User: How can a binder cover a greasy patch of helix while also satisfying the charged and polar side chains around it? That is the problem at this site on an anti-sigma factor antagonist from Betaproteobacteria.

The target sequence is: MMLNGNFTFESHREFKQATTAALETPGLTELEMDFGAVDYMDSAALGMLLLLNERANGRKVTLINCRGTVKAVLEIANFGKIFEIK

The starting design, a 92-residue minibinder, is: SNYTEQEILRAFLIFHLVLEGTPDVIRAAKRALRILFDVDAKVADEAVEILKEIVEEFKRETPPEELKSGKAEDAYAAKNAGRVLKLLRANQ

Backbone model:
Amino acid sequence: MMLNGNFTFESHREFKQATTAALETPGLTELEMDFGAVDYMDSAALGMLLLLNERANGRKVTLINCRGTVKAVLEIANFGKIFEIK
Amino acid sequence: SNYTEQEILRAFLIFHLVLEGTPDVIRAAKRALRILFDVDAKVADEAVEILKEIVEEFKRETPPEELKSGKAEDAYAAKNAGRVLKLLRANQ
């Protein structure tokens, strides 16, 4: 799943709708979140990633192509304890 | 005295989960507290109760015009993060 632009509180409903639809896919065993086009995340967006992981209910969630401030924020939040980050 | 950038960021993201308040979000908040702050389930439950009190105060004290962005939420969480962080530090 690809994300674009800024991942913030204002985009959280669209994120929730898209990820809910993805998680309802029959036979899905993992979800890949592509941050290659994301330049910024706020604290609300980080909270939405935690909710995504809870809703994945044991399915693997991987965060890929994290760079710049996005990578720095994920490291500060210590999300490597929760997510596989590539 | 002062809390680290890591602690403050983690408190912010948990506050946003508690603000939404649905059962799946509360479970995510409790799990995140245990993992990110290395506390047990009882402490995580207590932290969520403190955060619920802060959320109720935020909703009561925040003018409706300020609820149109996430900035009021972050500012309020920053002002009140010490209330939950004090508990979490004491139990790590």

Advisor: It needs nonpolar side chains over the patch and polar partners at the rim. Every structure and outcome here comes from computational prediction, with no laboratory measurement behind it.

At the start, L9, L13 and L17 on binder helix 1 cover a surface that includes target L46, L50, I76 and F79. On helix 2, binder R27 and R31 form salt bridges with target E54. Binder H16 and D74 hydrogen-bond to target S43, and binder E20 pairs with target K16. Each mutant is compared with the baseline, meaning the best design so far.

User: What does R60S do in binder helix 3?

Advisor: Predicted binding stays about the same. Neither arginine nor serine keeps a steady contact with the target. Small shifts elsewhere, such as binder L9 reaching target V73, bring no net benefit, and the baseline stands.

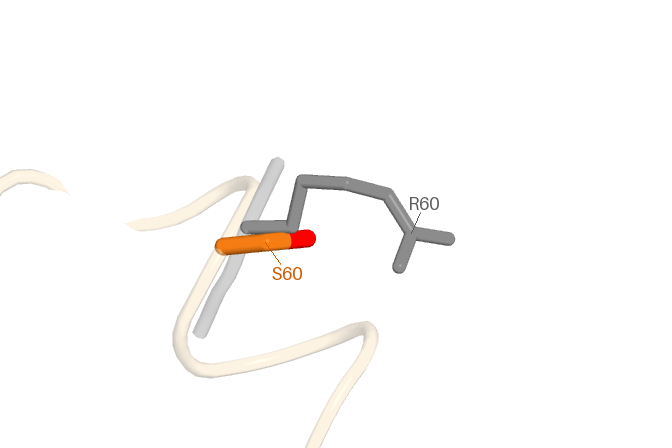
R60S is shown with the old side chain gray and the new one orange; target residues, blue in close-ups, are too distant to appear here. Dashes in these pictures mark polar contacts in a single prediction; the description keeps to bonds found in a majority of the models.

User: And I14V, in helix 1?

Advisor: This mutant ties with the baseline in silico and is not kept. Isoleucine only grazes target L50, so valine, one carbon shorter and without a steady contact, probably gives up little.

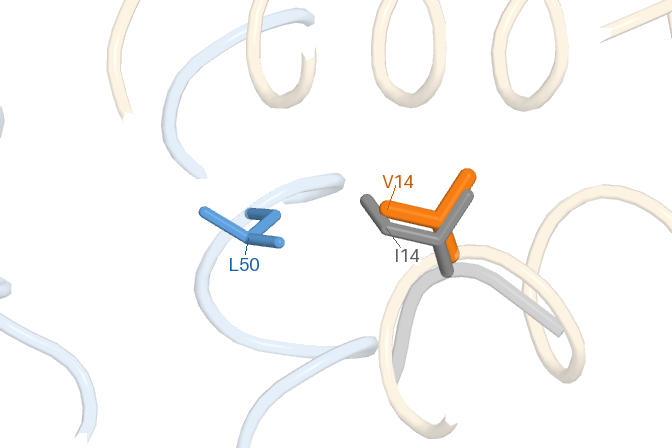
I14V is shown with target L50.

User: What about A28R, in helix 2?

Advisor: It is predicted to diminish binding and is dropped. Alanine sits against target E54. Arginine could in principle pair with that acid, but the mutant cannot be placed reliably, so its contacts are unknown. One possibility is that a long side chain lacks room here.

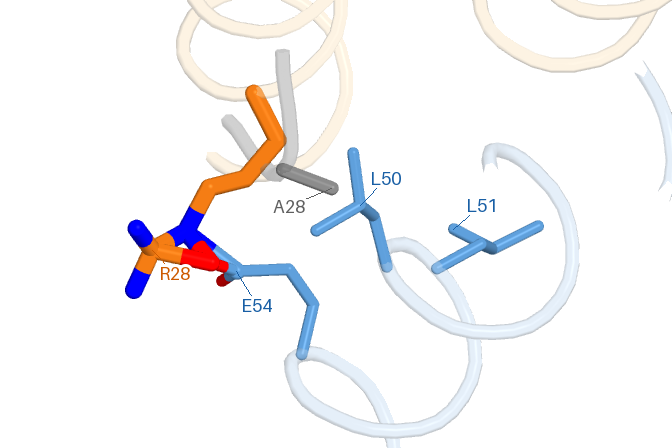
A28R is shown with target L50, L51 and E54.

User: How does D24M fare, on the same helix?

Advisor: It leaves predicted binding level, so aspartate stays. Aspartate skims target L51, E54 and R55, whereas methionine settles against L51 and R55. However, the salt bridge from binder E20 to target K16 disappears, which may offset the added packing.

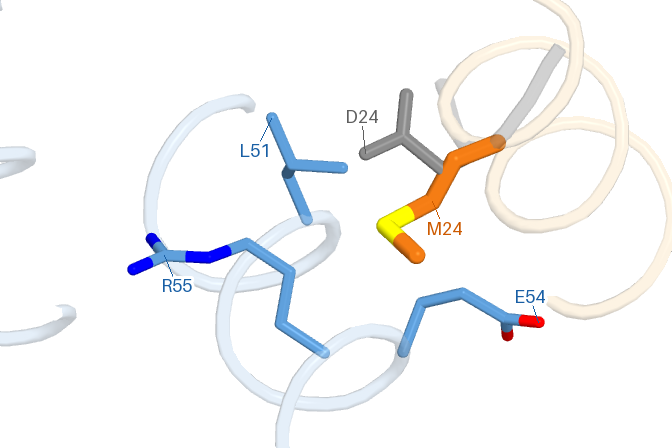
D24M is shown with target L51, E54 and R55.

User: What happens with D74T, in helix 4?

Advisor: The computed outcome is about the same, and the edit is not adopted. Aspartate hydrogen-bonds to target S43, but the mutant's placement is too uncertain to say whether threonine replaces that bond.

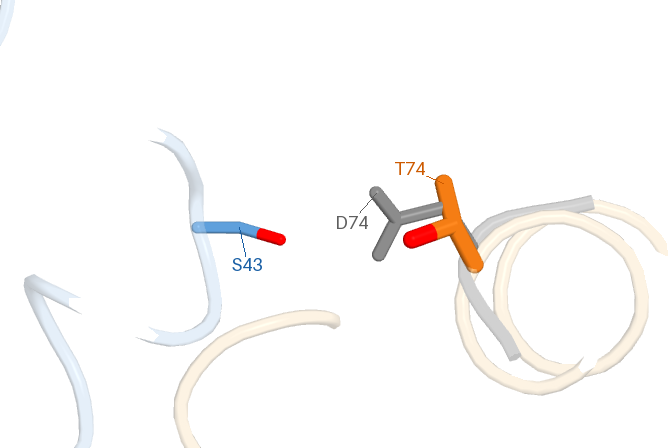
D74T is shown with target S43.

User: And R31N, in helix 2?

Advisor: It matches the baseline in silico without replacing it. The salt bridge to target E54 becomes a hydrogen bond from asparagine, and binder E20 loses its pairing with target K16. A neutral polar partner for E54 appears adequate in this setting.

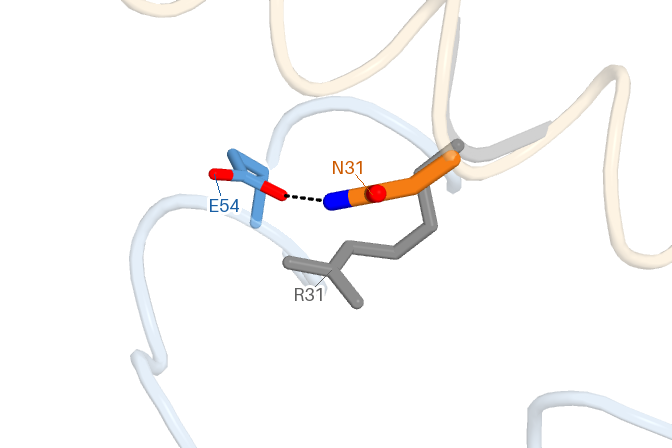
R31N is shown with target E54.

User: What does the loop edit S69L do?

Advisor: It makes no real difference to predicted binding, so serine remains. Serine brushes target F9, and leucine finds no lasting contact. A greasier side chain has little to offer unless it reaches a surface it can bury.

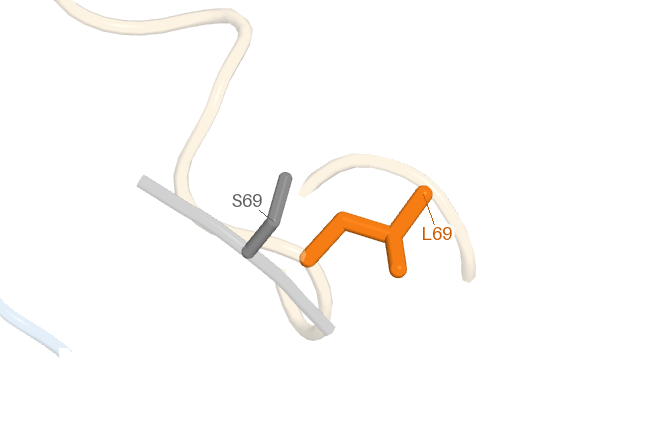
S69L is shown with no target residue near enough to draw.

User: Back in helix 2, how about R31Y?

Advisor: This mutant underperforms in silico and is set aside. Tyrosine lacks the charge that arginine uses to pair with target E54, but with no trustworthy arrangement of the complex, the cause of the decline remains open.

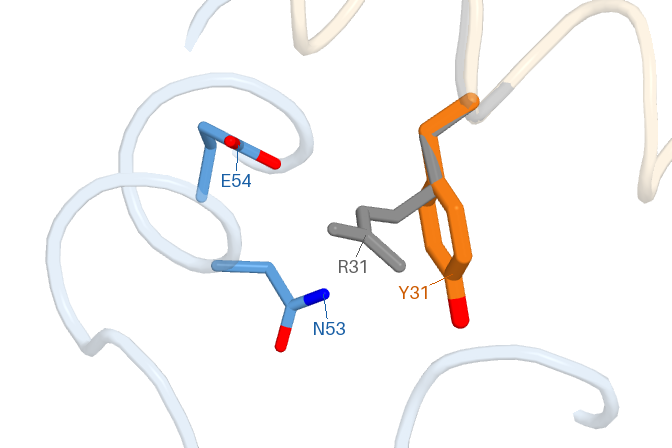
R31Y is laid onto the earlier design's pose, with target N53 and E54.

User: What about L13T, in helix 1?

Advisor: It is predicted to boost binding greatly and becomes the baseline. Leucine lies against target L46, L50 and F79, while threonine keeps L46 and L50 and gives up F79. Nearby, binder Q6 gains a hydrogen bond to the backbone of target I76, and binder R10 meets target A77. Threonine is shorter and branches at its beta carbon, next to the backbone, and that shape may let the helix seat better.

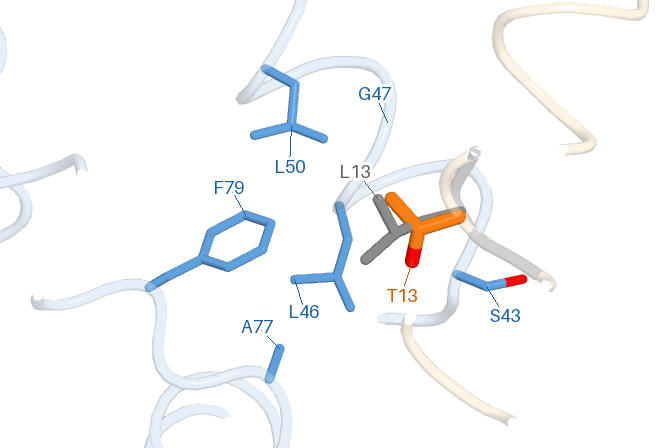
L13T is shown with target S43, L46, G47, L50, A77 and F79.

User: With T13 in place, what does the neighbouring F12L do?

Advisor: It outperforms the baseline by a wide margin in silico and is carried forward. Phenylalanine presses on target S43, which leucine only just reaches. Binder L36 gains contact with target K81, although binder R10 also comes near that lysine's like charge. A plausible reading is that the bulky ring fits poorly against this small polar residue.

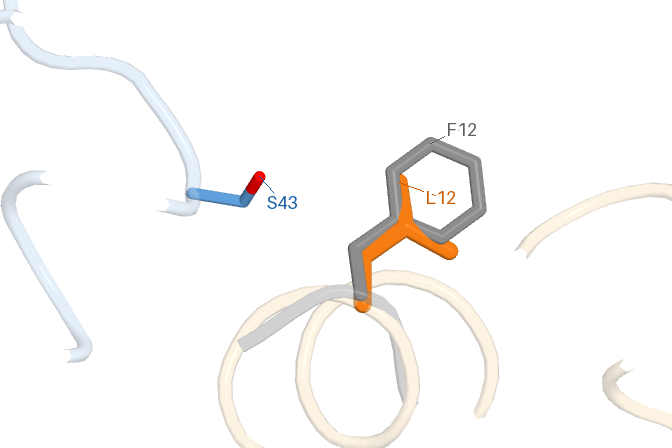
F12L is shown with target S43.

User: How does R27L fare, in helix 2?

Advisor: It is predicted to diminish binding sharply, so arginine stays. Arginine both rests on target E54 and forms a salt bridge with it, while leucine keeps only the packing. Binder L36 also loses target K81. Covering a carboxylate without supplying a polar partner is probably costly.

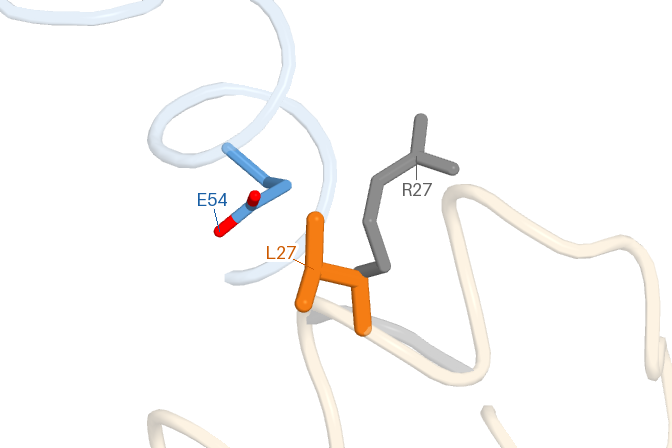
R27L is shown with target E54.

User: And R31L, one turn along?

Advisor: The mutant underperforms badly in silico and is discarded. The salt bridge to target E54 goes, and leucine makes no steady contact in its place. Binder L9 reaches target S43, but binder H16 loses its hydrogen bond to that serine and binder D24 leaves target L51. The penalty may reflect these wider shifts as well as the missing bridge.

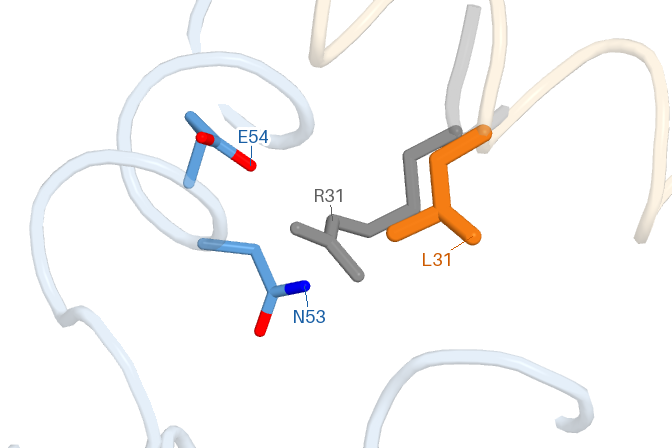
R31L is shown with target N53 and E54.

User: What does V25S do, also in helix 2?

Advisor: This edit is predicted to boost binding and joins L13T+F12L in the baseline. Valine rests on target L51, which serine hardly touches. Binder L17 now reaches L51, and binder D24 moves from it to target R55. Binder R10 takes over from Q6 in hydrogen-bonding to the backbone of target I76 and is no longer close to target K81. The smaller side chain may help by allowing these adjustments.

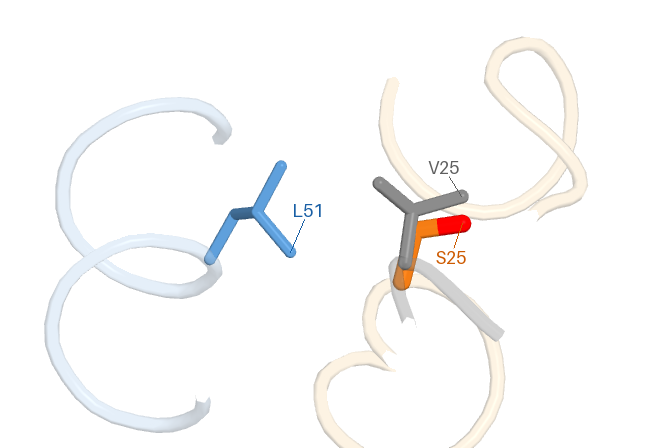
V25S is shown with target L51.

User: What about K59R, in helix 3?

Advisor: Predicted binding holds steady, and the baseline is unchanged. Neither side chain engages the target consistently. Binder D24 loses its contact with target R55 at no evident cost.

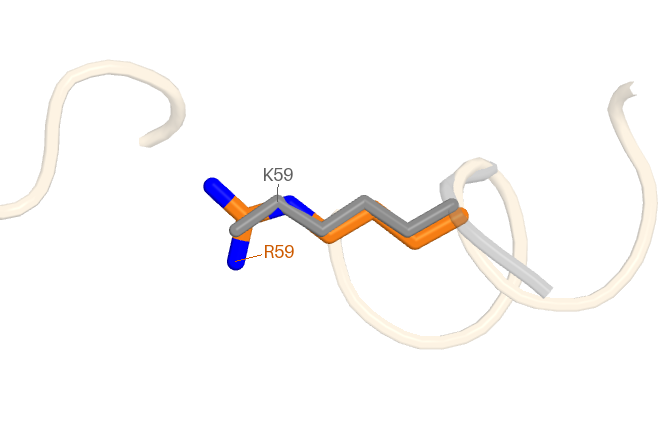
K59R is shown with no target residue within drawing range.

User: And L67F, in the loop?

Advisor: It comes out even in silico and is not kept. Leucine and phenylalanine both merely skim target F9, so the added ring produces no substantial aromatic packing. Binder D24 again parts from target R55.

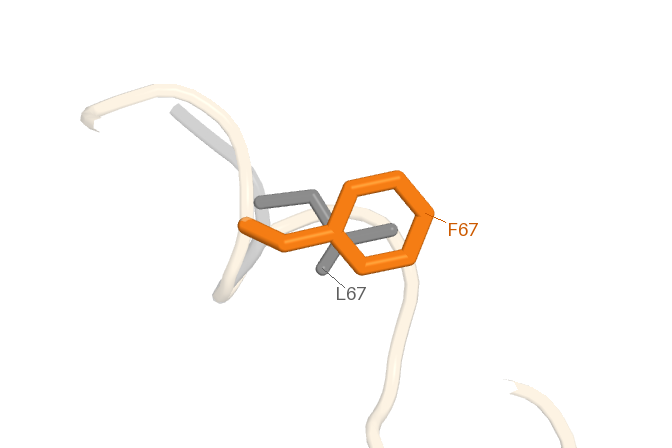
L67F is shown with no target residue close enough to include.

User: What happens with T13I, in helix 1?

Advisor: Computed binding is essentially unchanged, so threonine stays. In this baseline threonine contacts target L46, while isoleucine reaches S43, L46, L50 and F79. In exchange, binder L9 loses target L46 and binder R10 loses a hydrogen bond to the backbone of target A77.

Since isoleucine is as large and nonpolar as leucine, size or polarity alone is unlikely to explain threonine's earlier gain. Their shared beta branching may matter more, though the two comparisons use different baselines.

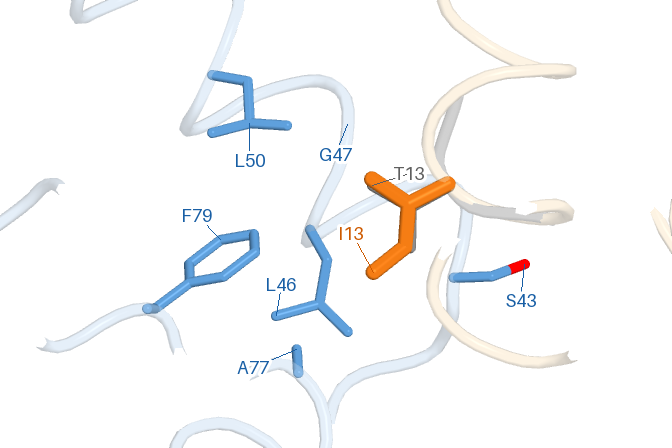
T13I is shown with target S43, L46, G47, L50, A77 and F79.

User: How does R31Y fare on the present baseline?

Advisor: Here it is neutral in silico, and arginine is retained. Tyrosine trades the salt bridge with target E54 for packing against target I82. Binder Q6 replaces R10 at the backbone of target I76, and binder E73 reaches target F9. Meanwhile, binder D24 leaves target R55 and nears the like charge of E54, and binder L36 loses target N78. These changes may balance out. The same edit underperforms on the starting design, so its effect seems to depend on the surrounding interface.

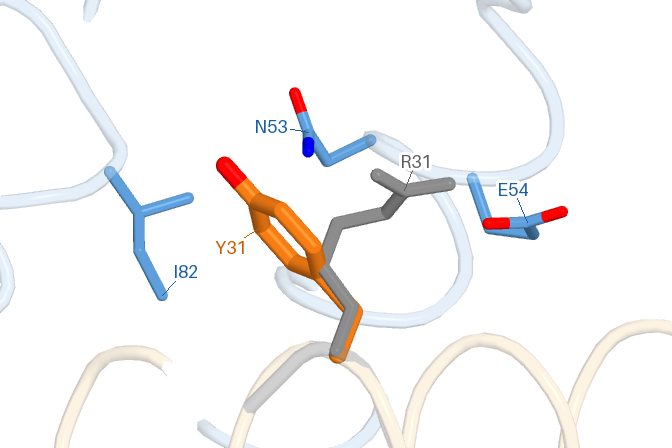
R31Y is shown with target N53, E54 and I82.

User: Which design ranks highest overall?

Advisor: The one carrying F12L+L13T+V25S, which far outperforms the start in silico and has a confidently predicted interface.

Its sequence is: SNYTEQEILRALTIFHLVLEGTPDSIRAAKRALRILFDVDAKVADEAVEILKEIVEEFKRETPPEELKSGKAEDAYAAKNAGRVLKLLRANQ

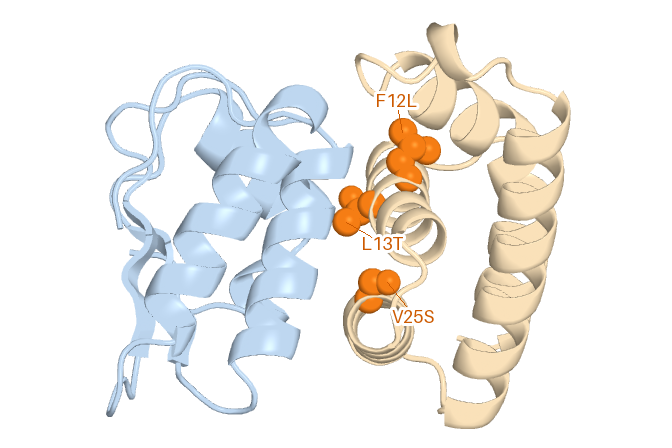
The whole final complex is shown with the target pale blue, the binder pale orange and the side chains that differ from the start as orange spheres.

User: So what does this target want from a binder?

Advisor: The predictions favor a nonpolar centre with polar partners around it. Binder L9 and L17 cover target L46, L50, L51, V73 and I76, while binder I35 and L36 rest against target I82. At the rim, binder R10 hydrogen-bonds to the backbone of target I76 and A77, binder H16 bonds to target S43, and binder E20 pairs with target K16. None of these binder positions is edited, so their roles rest on modelled contacts alone.

Among the edited binder positions, the predictions favor leucine over phenylalanine at 12, a beta-branched threonine or isoleucine at 13, serine over valine at 25, and alanine over arginine at 28. Opposite target E54, they favor arginine at binder 27. Arginine is also a dependable choice at binder 31, where asparagine is tolerated on the starting design and tyrosine only on the later one.

They argue against leucine at either of those two positions and against assuming that more contact means a better fit. The edits in binder helix 3 and the loop, which have little or no contact with the target, offer no predicted gain.